# Side-chain replacements in a minibinder for DCN1-like protein

Target, DCN1-like protein: MVKNLRYCIWIILAILPRLEQELKDSGKFKDFYQFTFNFAKNPGQKGLDLEMAVAYWNLVLTGRFKFLDLWNRFLLEHHKRSIPKDTWNLLLDFGNMIADDMSNYDEEGAWPVLIDDFVEFARPIVTGSKHNVT

Starting binder: SNEAIEKFMKRAEWENLLIEFHAREADVEEQKMALLAANKNLEQIQKLKKEMEGDPEVLEKALQLEFIAKMMIRNLEKKLKKLEEKEANQ

The two are predicted to dock like this:
Amino acid sequence: MVKNLRYCIWIILAILPRLEQELKDSGKFKDFYQFTFNFAKNPGQKGLDLEMAVAYWNLVLTGRFKFLDLWNRFLLEHHKRSIPKDTWNLLLDFGNMIADDMSNYDEEGAWPVLIDDFVEFARPIVTGSKHNVT
Amino acid sequence: SNEAIEKFMKRAEWENLLIEFHAREADVEEQKMALLAANKNLEQIQKLKKEMEGDPEVLEKALQLEFIAKMMIRNLEKKLKKLEEKEANQ
């Protein structure tokens, strides 16, 4: 009894660190990030409720997306009820490619409208030219 | 404090998400081992909960641990059932 319990506890404690190490691979992390959308949404819904999207973005993208806090501020001001799967998936790609001043963003690219709107909101702020909130 | 409870719940959500992500690739034996471990942990949490009914601070933490453990077990049971059904059909 006691030996079996200790052994089971060791399995759990060993699994979590190994899983976190696997996420250092960018391909595995992308798979995990895309999995999180389906994990977080309610069954039968196409999109993810905004409140849930923000909570899970903060959970999985903290330390990985430089503009996470600014993205959250933008979402509070640009009331959006639901996040489509394509927008969720492409935010990771956006964060991986975007320059610190957003100068390399292509407005004519195939980005979701919400990300286009975010760049318009954020670019003056990140370049220091003015505050969008005024 | 509410901040300590909130940190605990975020950590638990993260752990649950990682386990569920791993479980999508797990075979039947790996799922059985995870489920056995989760049930053993629930038993220990329930013992702590009963022993500490007179200590509200410890009881509150034990209730949160119990909730997380029950959610993990429920999700693992669903995945194991699907995997066993798939193997039986092959």

All structures here were computed, and every effect on binding is a prediction drawn from them, not a measurement.

## The middle of helix 1

Step 1 changed binder Leu17 to Gln, Phe21 to Val and Ala37 to Met, and was classified as reducing predicted affinity. Leu17 had rested against target Phe32, Phe35, Thr36 and Phe39, Phe21 against target Lys28, Asp31, Phe32 and Phe35, and Ala37, in helix 2, against target Ile12. The variant could not be placed reliably. A polar amide and a short valine probably suited the aromatic patch poorly, and the starting design remained the incumbent, the best so far.

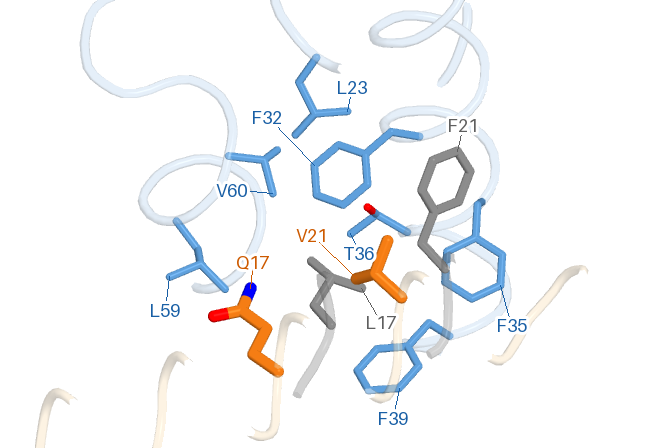
Phe21 to Val and Leu17 to Gln, overlaid on the earlier pose, with old side chains gray, new ones orange and target residues, including Phe32, Phe35 and Phe39, blue. In every panel, a dashed line is a polar contact in that particular model; only those that persist from model to model count as bonds in the text.

Step 2 concerned binder Asn16 to Asp alone: predicted binding worsened. Asn16 had only grazed target Phe39, yet the variant gave no dependable binding geometry. So marginal a contact did not explain the result, and asparagine stayed.

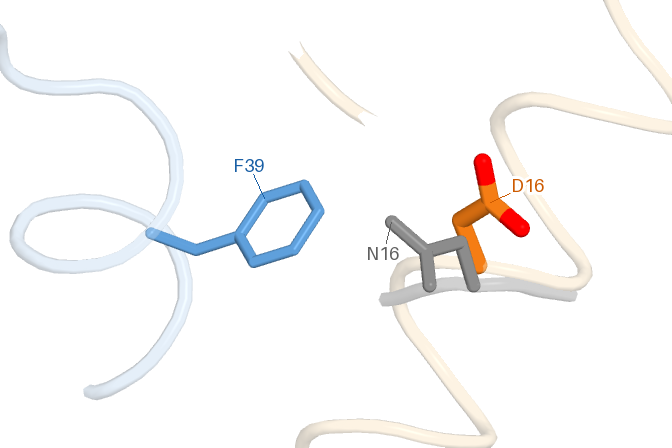
Asn16 to Asp, beside target Phe39.

For binder Ile19 to Phe and Ala34 to Ile, in step 3, predicted binding was much higher. Ile19 had scarcely reached target Leu16, whereas the phenyl ring lay against both Leu16 and Leu19. Position 34, in helix 2, made no lasting contact before or after, so better coverage of the leucines was the likelier cause, though neither replacement was tested alone. Binder His22 also gained a hydrogen bond to the backbone of target Leu19. This variant became the incumbent.

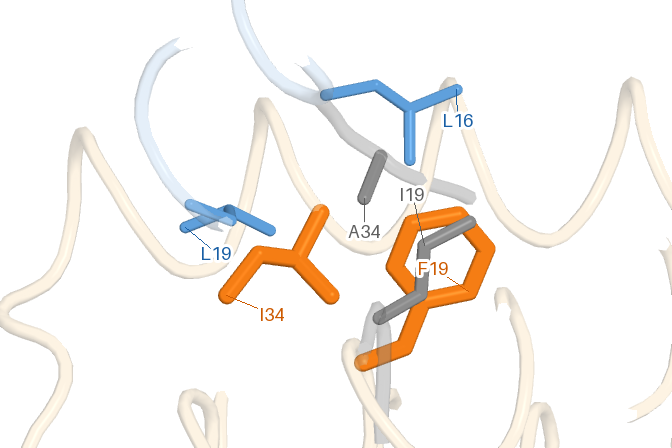
Ile19 to Phe and Ala34 to Ile, with target Leu16 and Leu19.

In step 4, with binder Trp14 to Met and Phe21 to Tyr, the computed verdict was strongly unfavorable. Trp14 had hydrogen-bonded to target Glu20 and touched Leu23, Phe32, Leu59 and Val60. Methionine, lacking the broad ring and its NH donor, kept only Leu59 and Val60. Tyr21 gained a hydrogen bond to target Asp31 but left Lys28, and the binder shifted. Either replacement could have contributed, and neither was kept.

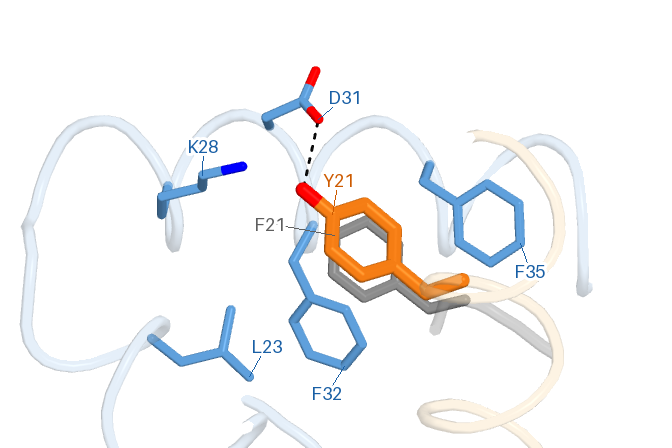
Phe21 to Tyr, among target Lys28, Asp31, Phe32 and Phe35.

The modelled affinity in step 5, binder His22 to Thr, was an improvement over the incumbent. Threonine stayed against target Leu19 but gave up the backbone hydrogen bond and the contact with target Glu22. The binder moved, bringing its helix 3 residues Ile68 and Met72 onto target Phe39 and separating its Glu30 from the like-charged target Glu22. These gains plausibly outweighed the lost bond, and Thr22 was carried forward.

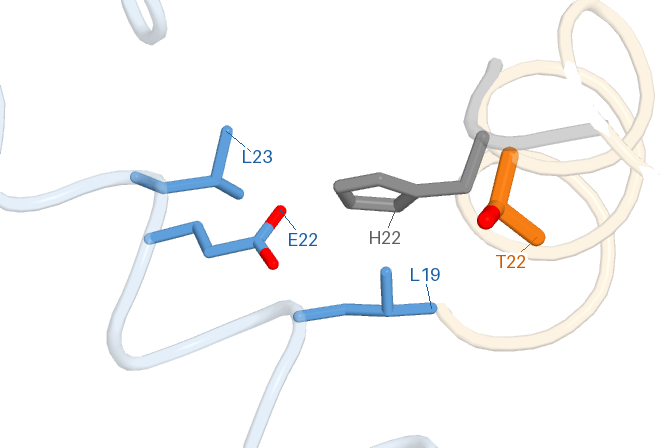
His22 to Thr, near target Leu19, Glu22 and Leu23.

## The face opposite the target's phenylalanines

Step 6 combined binder Trp14 to Ala, Glu20 to Asn and Phe21 to Leu, and the prediction classed it as strongly affinity-reducing. Ala14 merely brushed target Leu19, while Asn20 and Leu21 lost their predecessors' hold on the patch around target Phe35. The binder took a different position altogether, suggesting that the large rings had helped to orient it. The incumbent stood.

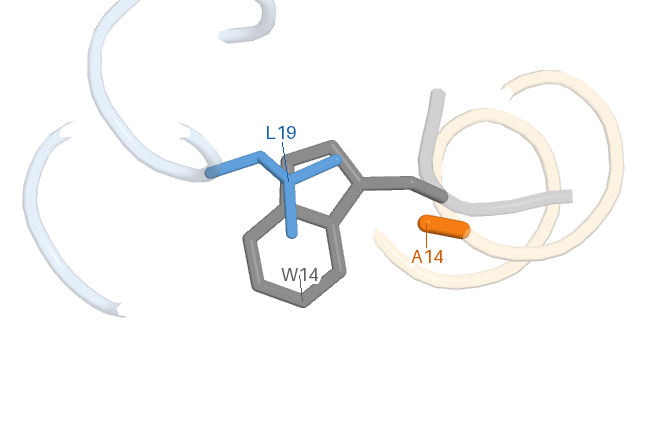
Trp14 to Ala, near target Leu19, with the old binder overlaid on the new pose.

Step 7 examined binder Leu17 to Tyr: modelled binding worsened sharply. Leucine had fitted among target Phe32, Phe35, Thr36 and Phe39, but with tyrosine no credible complex emerged. The site probably lacked room for a longer, rigid side chain with a polar tip, even an aromatic one. Leu17 was retained.

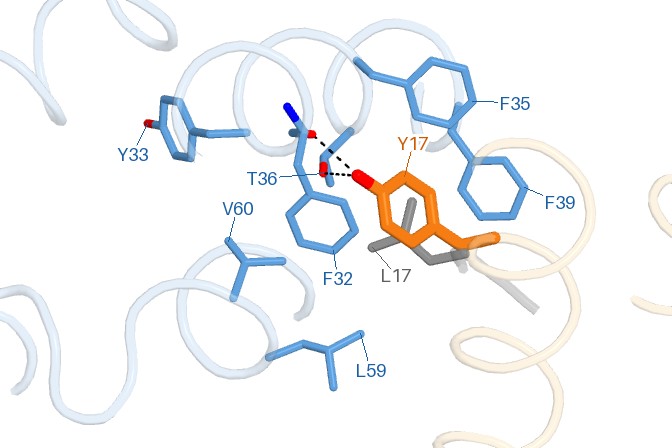
Leu17 to Tyr, facing target Phe32, Phe35, Thr36 and Phe39.

For binder Trp14 to Arg, Phe21 to Asp and Met33 to Tyr, in step 8, expected binding was much lower. Trp14 and Phe21 had both met target Phe32, and Met33 had touched target Ile11. The binder now sat differently, and none of the new side chains held a stable contact. Burying charges against nonpolar surface is costly, which probably contributed. The variant was dropped.

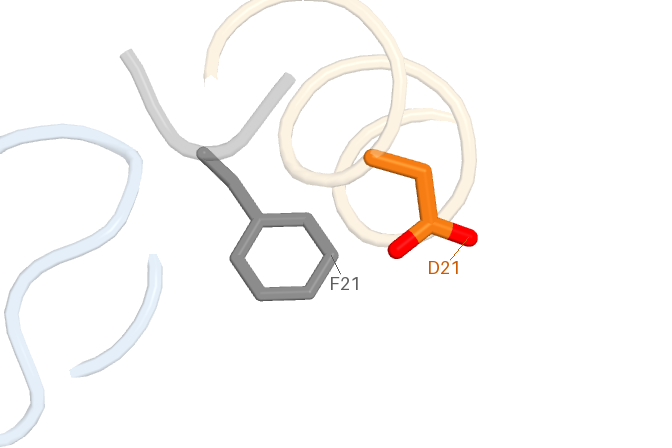
Phe21 to Asp, with the old binder overlaid on the new pose and no target residue near enough to draw.

On binder Phe21 to Lys and Met33 to Gln, in step 9, the predicted verdict was strongly unfavorable. Phe21 had spanned target Lys28, Asp31, Phe32 and Phe35, and Met33 had met target Ile11; the variant's placement was uncertain. Lysine could in principle pair with Asp31, but the loss of hydrophobic packing apparently mattered more. The incumbent was unchanged.

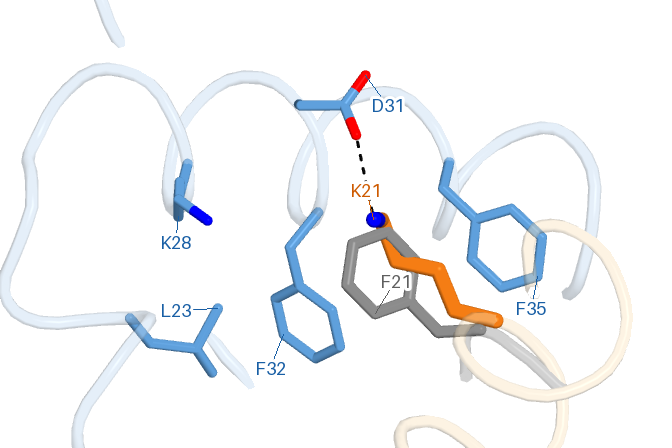
Phe21 to Lys, with target Lys28, Asp31, Phe32 and Phe35.

## The flanks of helix 1 and its neighboring helices

Computed affinity in step 10, with binder Glu20 to Ala, Thr22 to His and Glu60 to Lys, showed an improvement over the incumbent. Ala20 preserved the contacts with target Phe35 and Phe39, so these needed no carboxylate. His22 touched target Ile15 as well as Leu19, and Lys60, at a previously unengaged position in helix 3, formed a salt bridge with target Glu51. Binder Phe19 also reached target Ile12 and Leu13. All three replacements entered the incumbent, but their shares were unresolved, and step 5 had favored threonine over histidine.

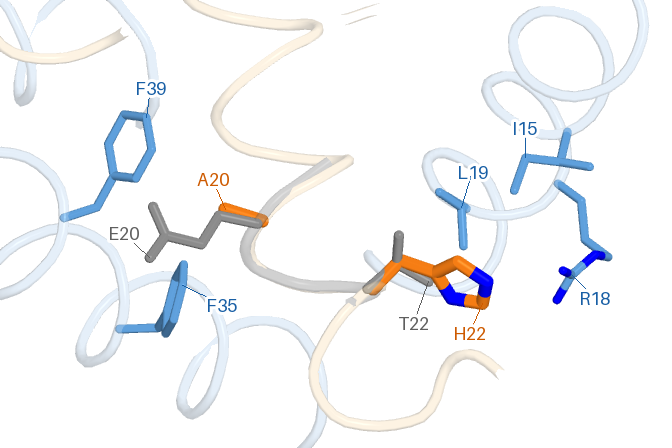
Glu20 to Ala and Thr22 to His, with target Ile15, Leu19, Phe35 and Phe39.

Step 11, binder Glu15 to Ala and Leu36 to Ile, was classified as reducing predicted affinity. Ala15 still touched target Leu16, but Ile36, in helix 2, lost leucine's contact with target Leu5, and binder Phe19 slipped off target Ile12 and Leu13. Isoleucine branches closer to the backbone than leucine, so shape may have mattered here. Neither replacement was adopted.

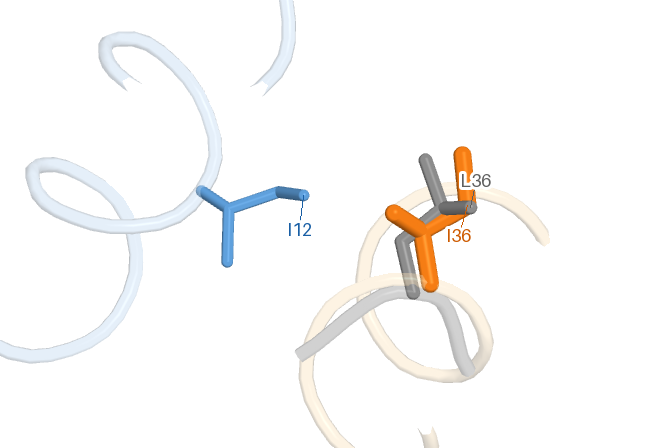
Leu36 to Ile, near target Ile12, with the old binder overlaid on the new pose.

Step 12 concerned binder Phe19 to Ile and Met72 to Arg: predicted binding worsened greatly. Ile19 kept target Leu16 but no longer reached Ile12 or Leu13. Arg72 still lay against target Phe39, though it brought a charge to that nonpolar contact. The result agreed with step 3 in suggesting a benefit from the ring at position 19, again without isolating it. The incumbent held.

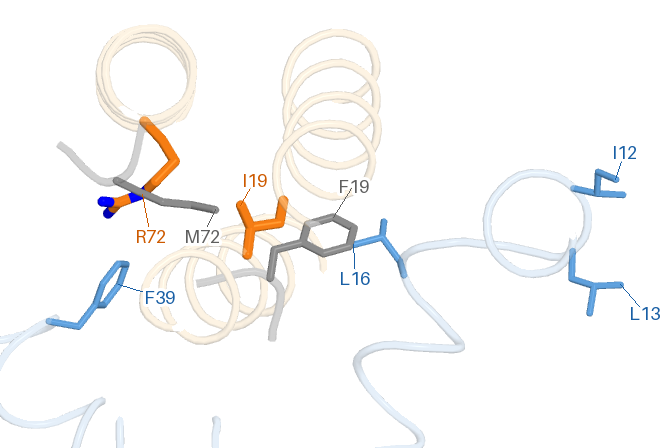
Phe19 to Ile and Met72 to Arg, with target Ile12, Leu13, Leu16 and Phe39.

For binder Phe21 to Gln and Leu36 to Lys, in step 13, modelled binding was lower. Gln21 stayed against target Phe32 and Phe35 and hydrogen-bonded to Asp31, but lost Lys28, while Lys36 gave up target Leu5. The new bond apparently did not repay the reduced nonpolar contact, and the variant was set aside.

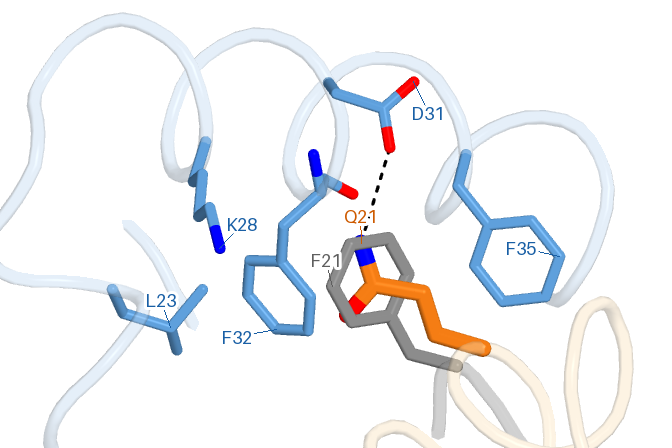
Phe21 to Gln, with target Lys28, Asp31, Phe32 and Phe35.

## The polar rim and the core it surrounds

In step 14, with binder Arg11 to Met, Phe21 to Met and Arg24 to Lys, the computed verdict was strongly unfavorable. Arg11 had formed a salt bridge with target Glu20, and Arg24 another with target Asp31, while Arg24 and Phe21 both lay on target Phe35. The variant had no trustworthy pose. Removing a charge and a ring together may have loosened both ends of the contact, and the incumbent remained.

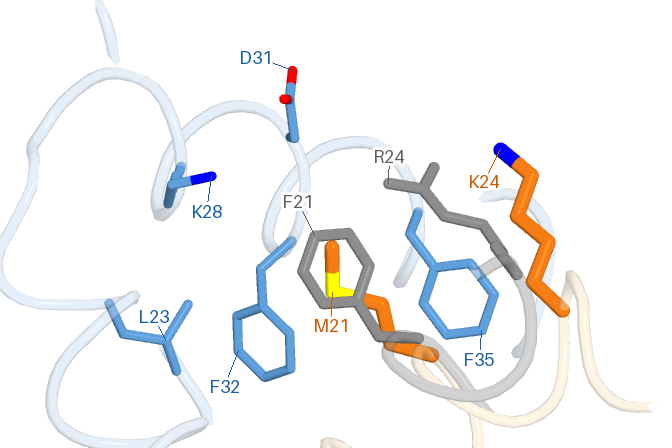
Phe21 to Met and Arg24 to Lys, with target Asp31, Phe32 and Phe35.

Expected affinity in step 15, with binder Glu13 to Asp, Glu15 to Arg and Asn16 to Asp, showed a steep decline from the incumbent. The shorter Asp13 traded a hydrogen bond to target Tyr56 for contact with Leu59. Arg15 touched target Leu13 as well as Leu16, and Asp16 left target Phe39. As the binder shifted, its Trp14 lost the hydrogen bond to target Glu20 and its Arg24 the salt bridge to target Asp31. Those indirect losses may have contributed, and nothing was carried forward.

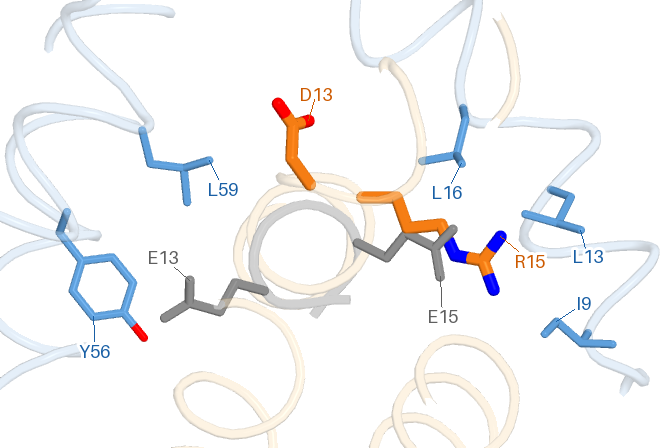
Glu15 to Arg and Glu13 to Asp, with target Leu13, Leu16, Tyr56 and Leu59.

Step 16 paired binder Leu17 to Tyr with His22 to Ala, and the prediction classed it as strongly affinity-reducing. Leu17 had occupied the target's phenylalanine cluster and His22 had covered target Ile15 and Leu19, but the variant could not be positioned with confidence. Given step 7, tyrosine probably sufficed to cause the decline, leaving the effect of alanine unknown. Both were discarded.

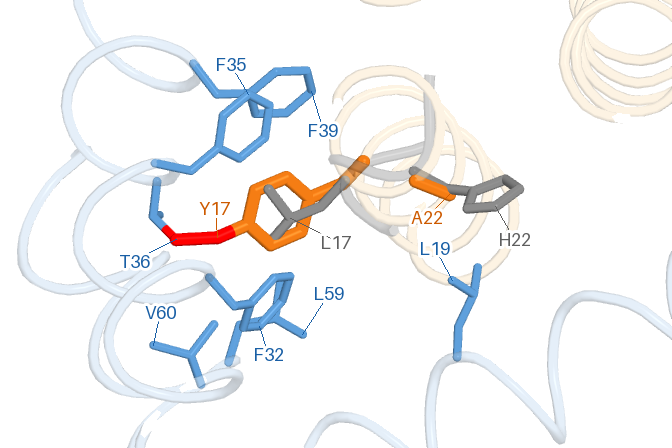
Leu17 to Tyr and His22 to Ala, with target Leu19, Phe32, Phe35 and Phe39.

Step 17 examined binder Asn16 to Asp alone, now in the current incumbent: predicted binding worsened greatly. The faint contact with target Phe39 disappeared and nearby packing rearranged, with binder Phe19 leaving target Leu13. Because the two side chains are almost the same size, the added negative charge was the likely cause here and in step 2, although the contacts did not show how. Asn16 stayed.

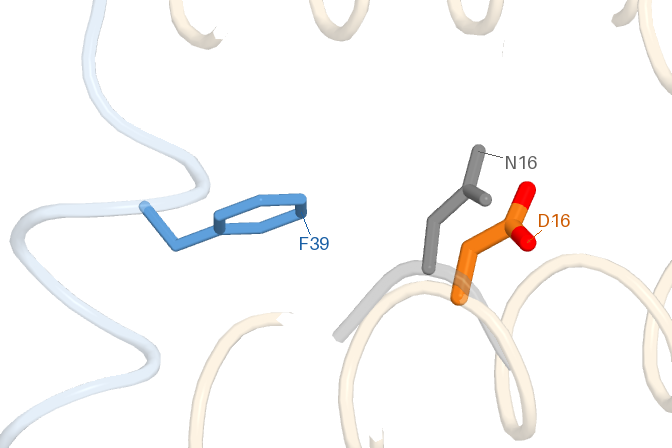
Asn16 to Asp, shown with target Phe39.

For binder Arg11 to Tyr, Phe21 to Tyr and Gln64 to Asn, in step 18, computed binding was lower. Tyr21 kept the contacts of phenylalanine and added a hydrogen bond to target Asp31. However, Tyr11 lost the salt bridge to target Glu20, and the shorter Asn64 hardly reached target Met52, on which glutamine had rested. These losses offered the simpler explanation, though tyrosine at 21 was never tested alone. The incumbent was retained.

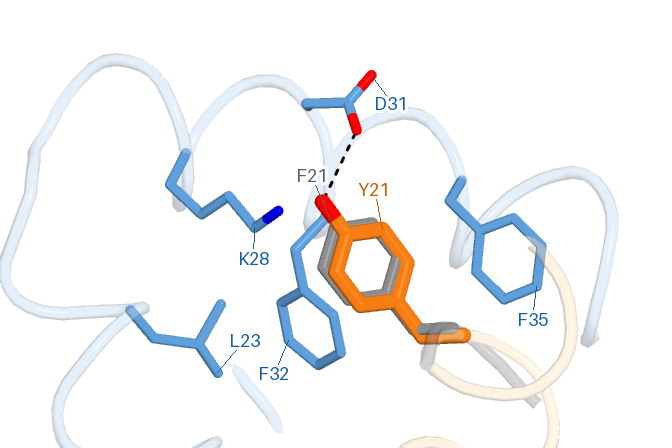
Phe21 to Tyr, beside target Lys28, Asp31, Phe32 and Phe35.

## The whole interface

The best design was that of step 10, predicted to bind far better than the start. It carried Ile19 to Phe, Glu20 to Ala, Ala34 to Ile and Glu60 to Lys, with position 22 back at histidine.

Final binder: SNEAIEKFMKRAEWENLLFAFHAREADVEEQKMILLAANKNLEQIQKLKKEMEGDPEVLKKALQLEFIAKMMIRNLEKKLKKLEEKEANQ

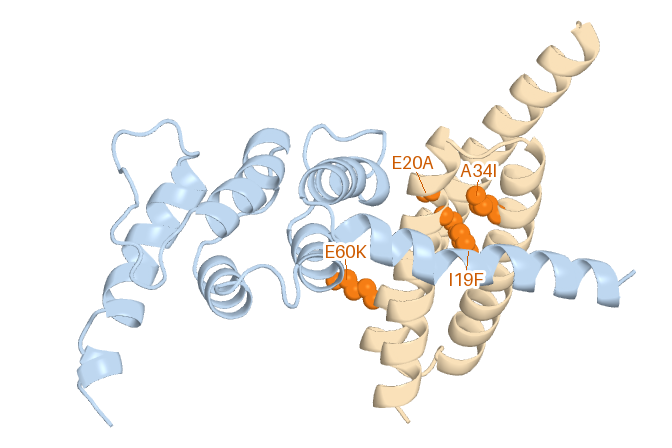
The final complex, with the target pale blue, the binder pale orange and side chains that differ from the start as orange spheres.

The predictions favored a hydrophobic face on binder helix 1. At its center were Trp14, packing broadly while hydrogen-bonding to target Glu20, a compact Leu17 among the target's phenylalanines, and an aromatic Phe21 over target Phe32 and Phe35. Beside them, binder Leu18 and Phe19 covered the surface around target Leu16, alanine sufficed at position 20, and position 22 accepted histidine or threonine.

Around this core, the favored design paired binder Arg11, Arg24 and Lys60 with target Glu20, Asp31 and Glu51, respectively, and binder Glu13 with target Tyr56. Nonpolar binder residues extended the interface: Met33, Ile34 and Leu36 along the target's Leu5 to Ile12 stretch, and Ile68 and Met72 on target Phe39.

The predictions most clearly disfavored tyrosine at binder position 17 and aspartate at 16, each tested alone. On the evidence of combined replacements, they also argued against removing the rings at 14, 19 and 21 or giving up the surrounding salt bridges.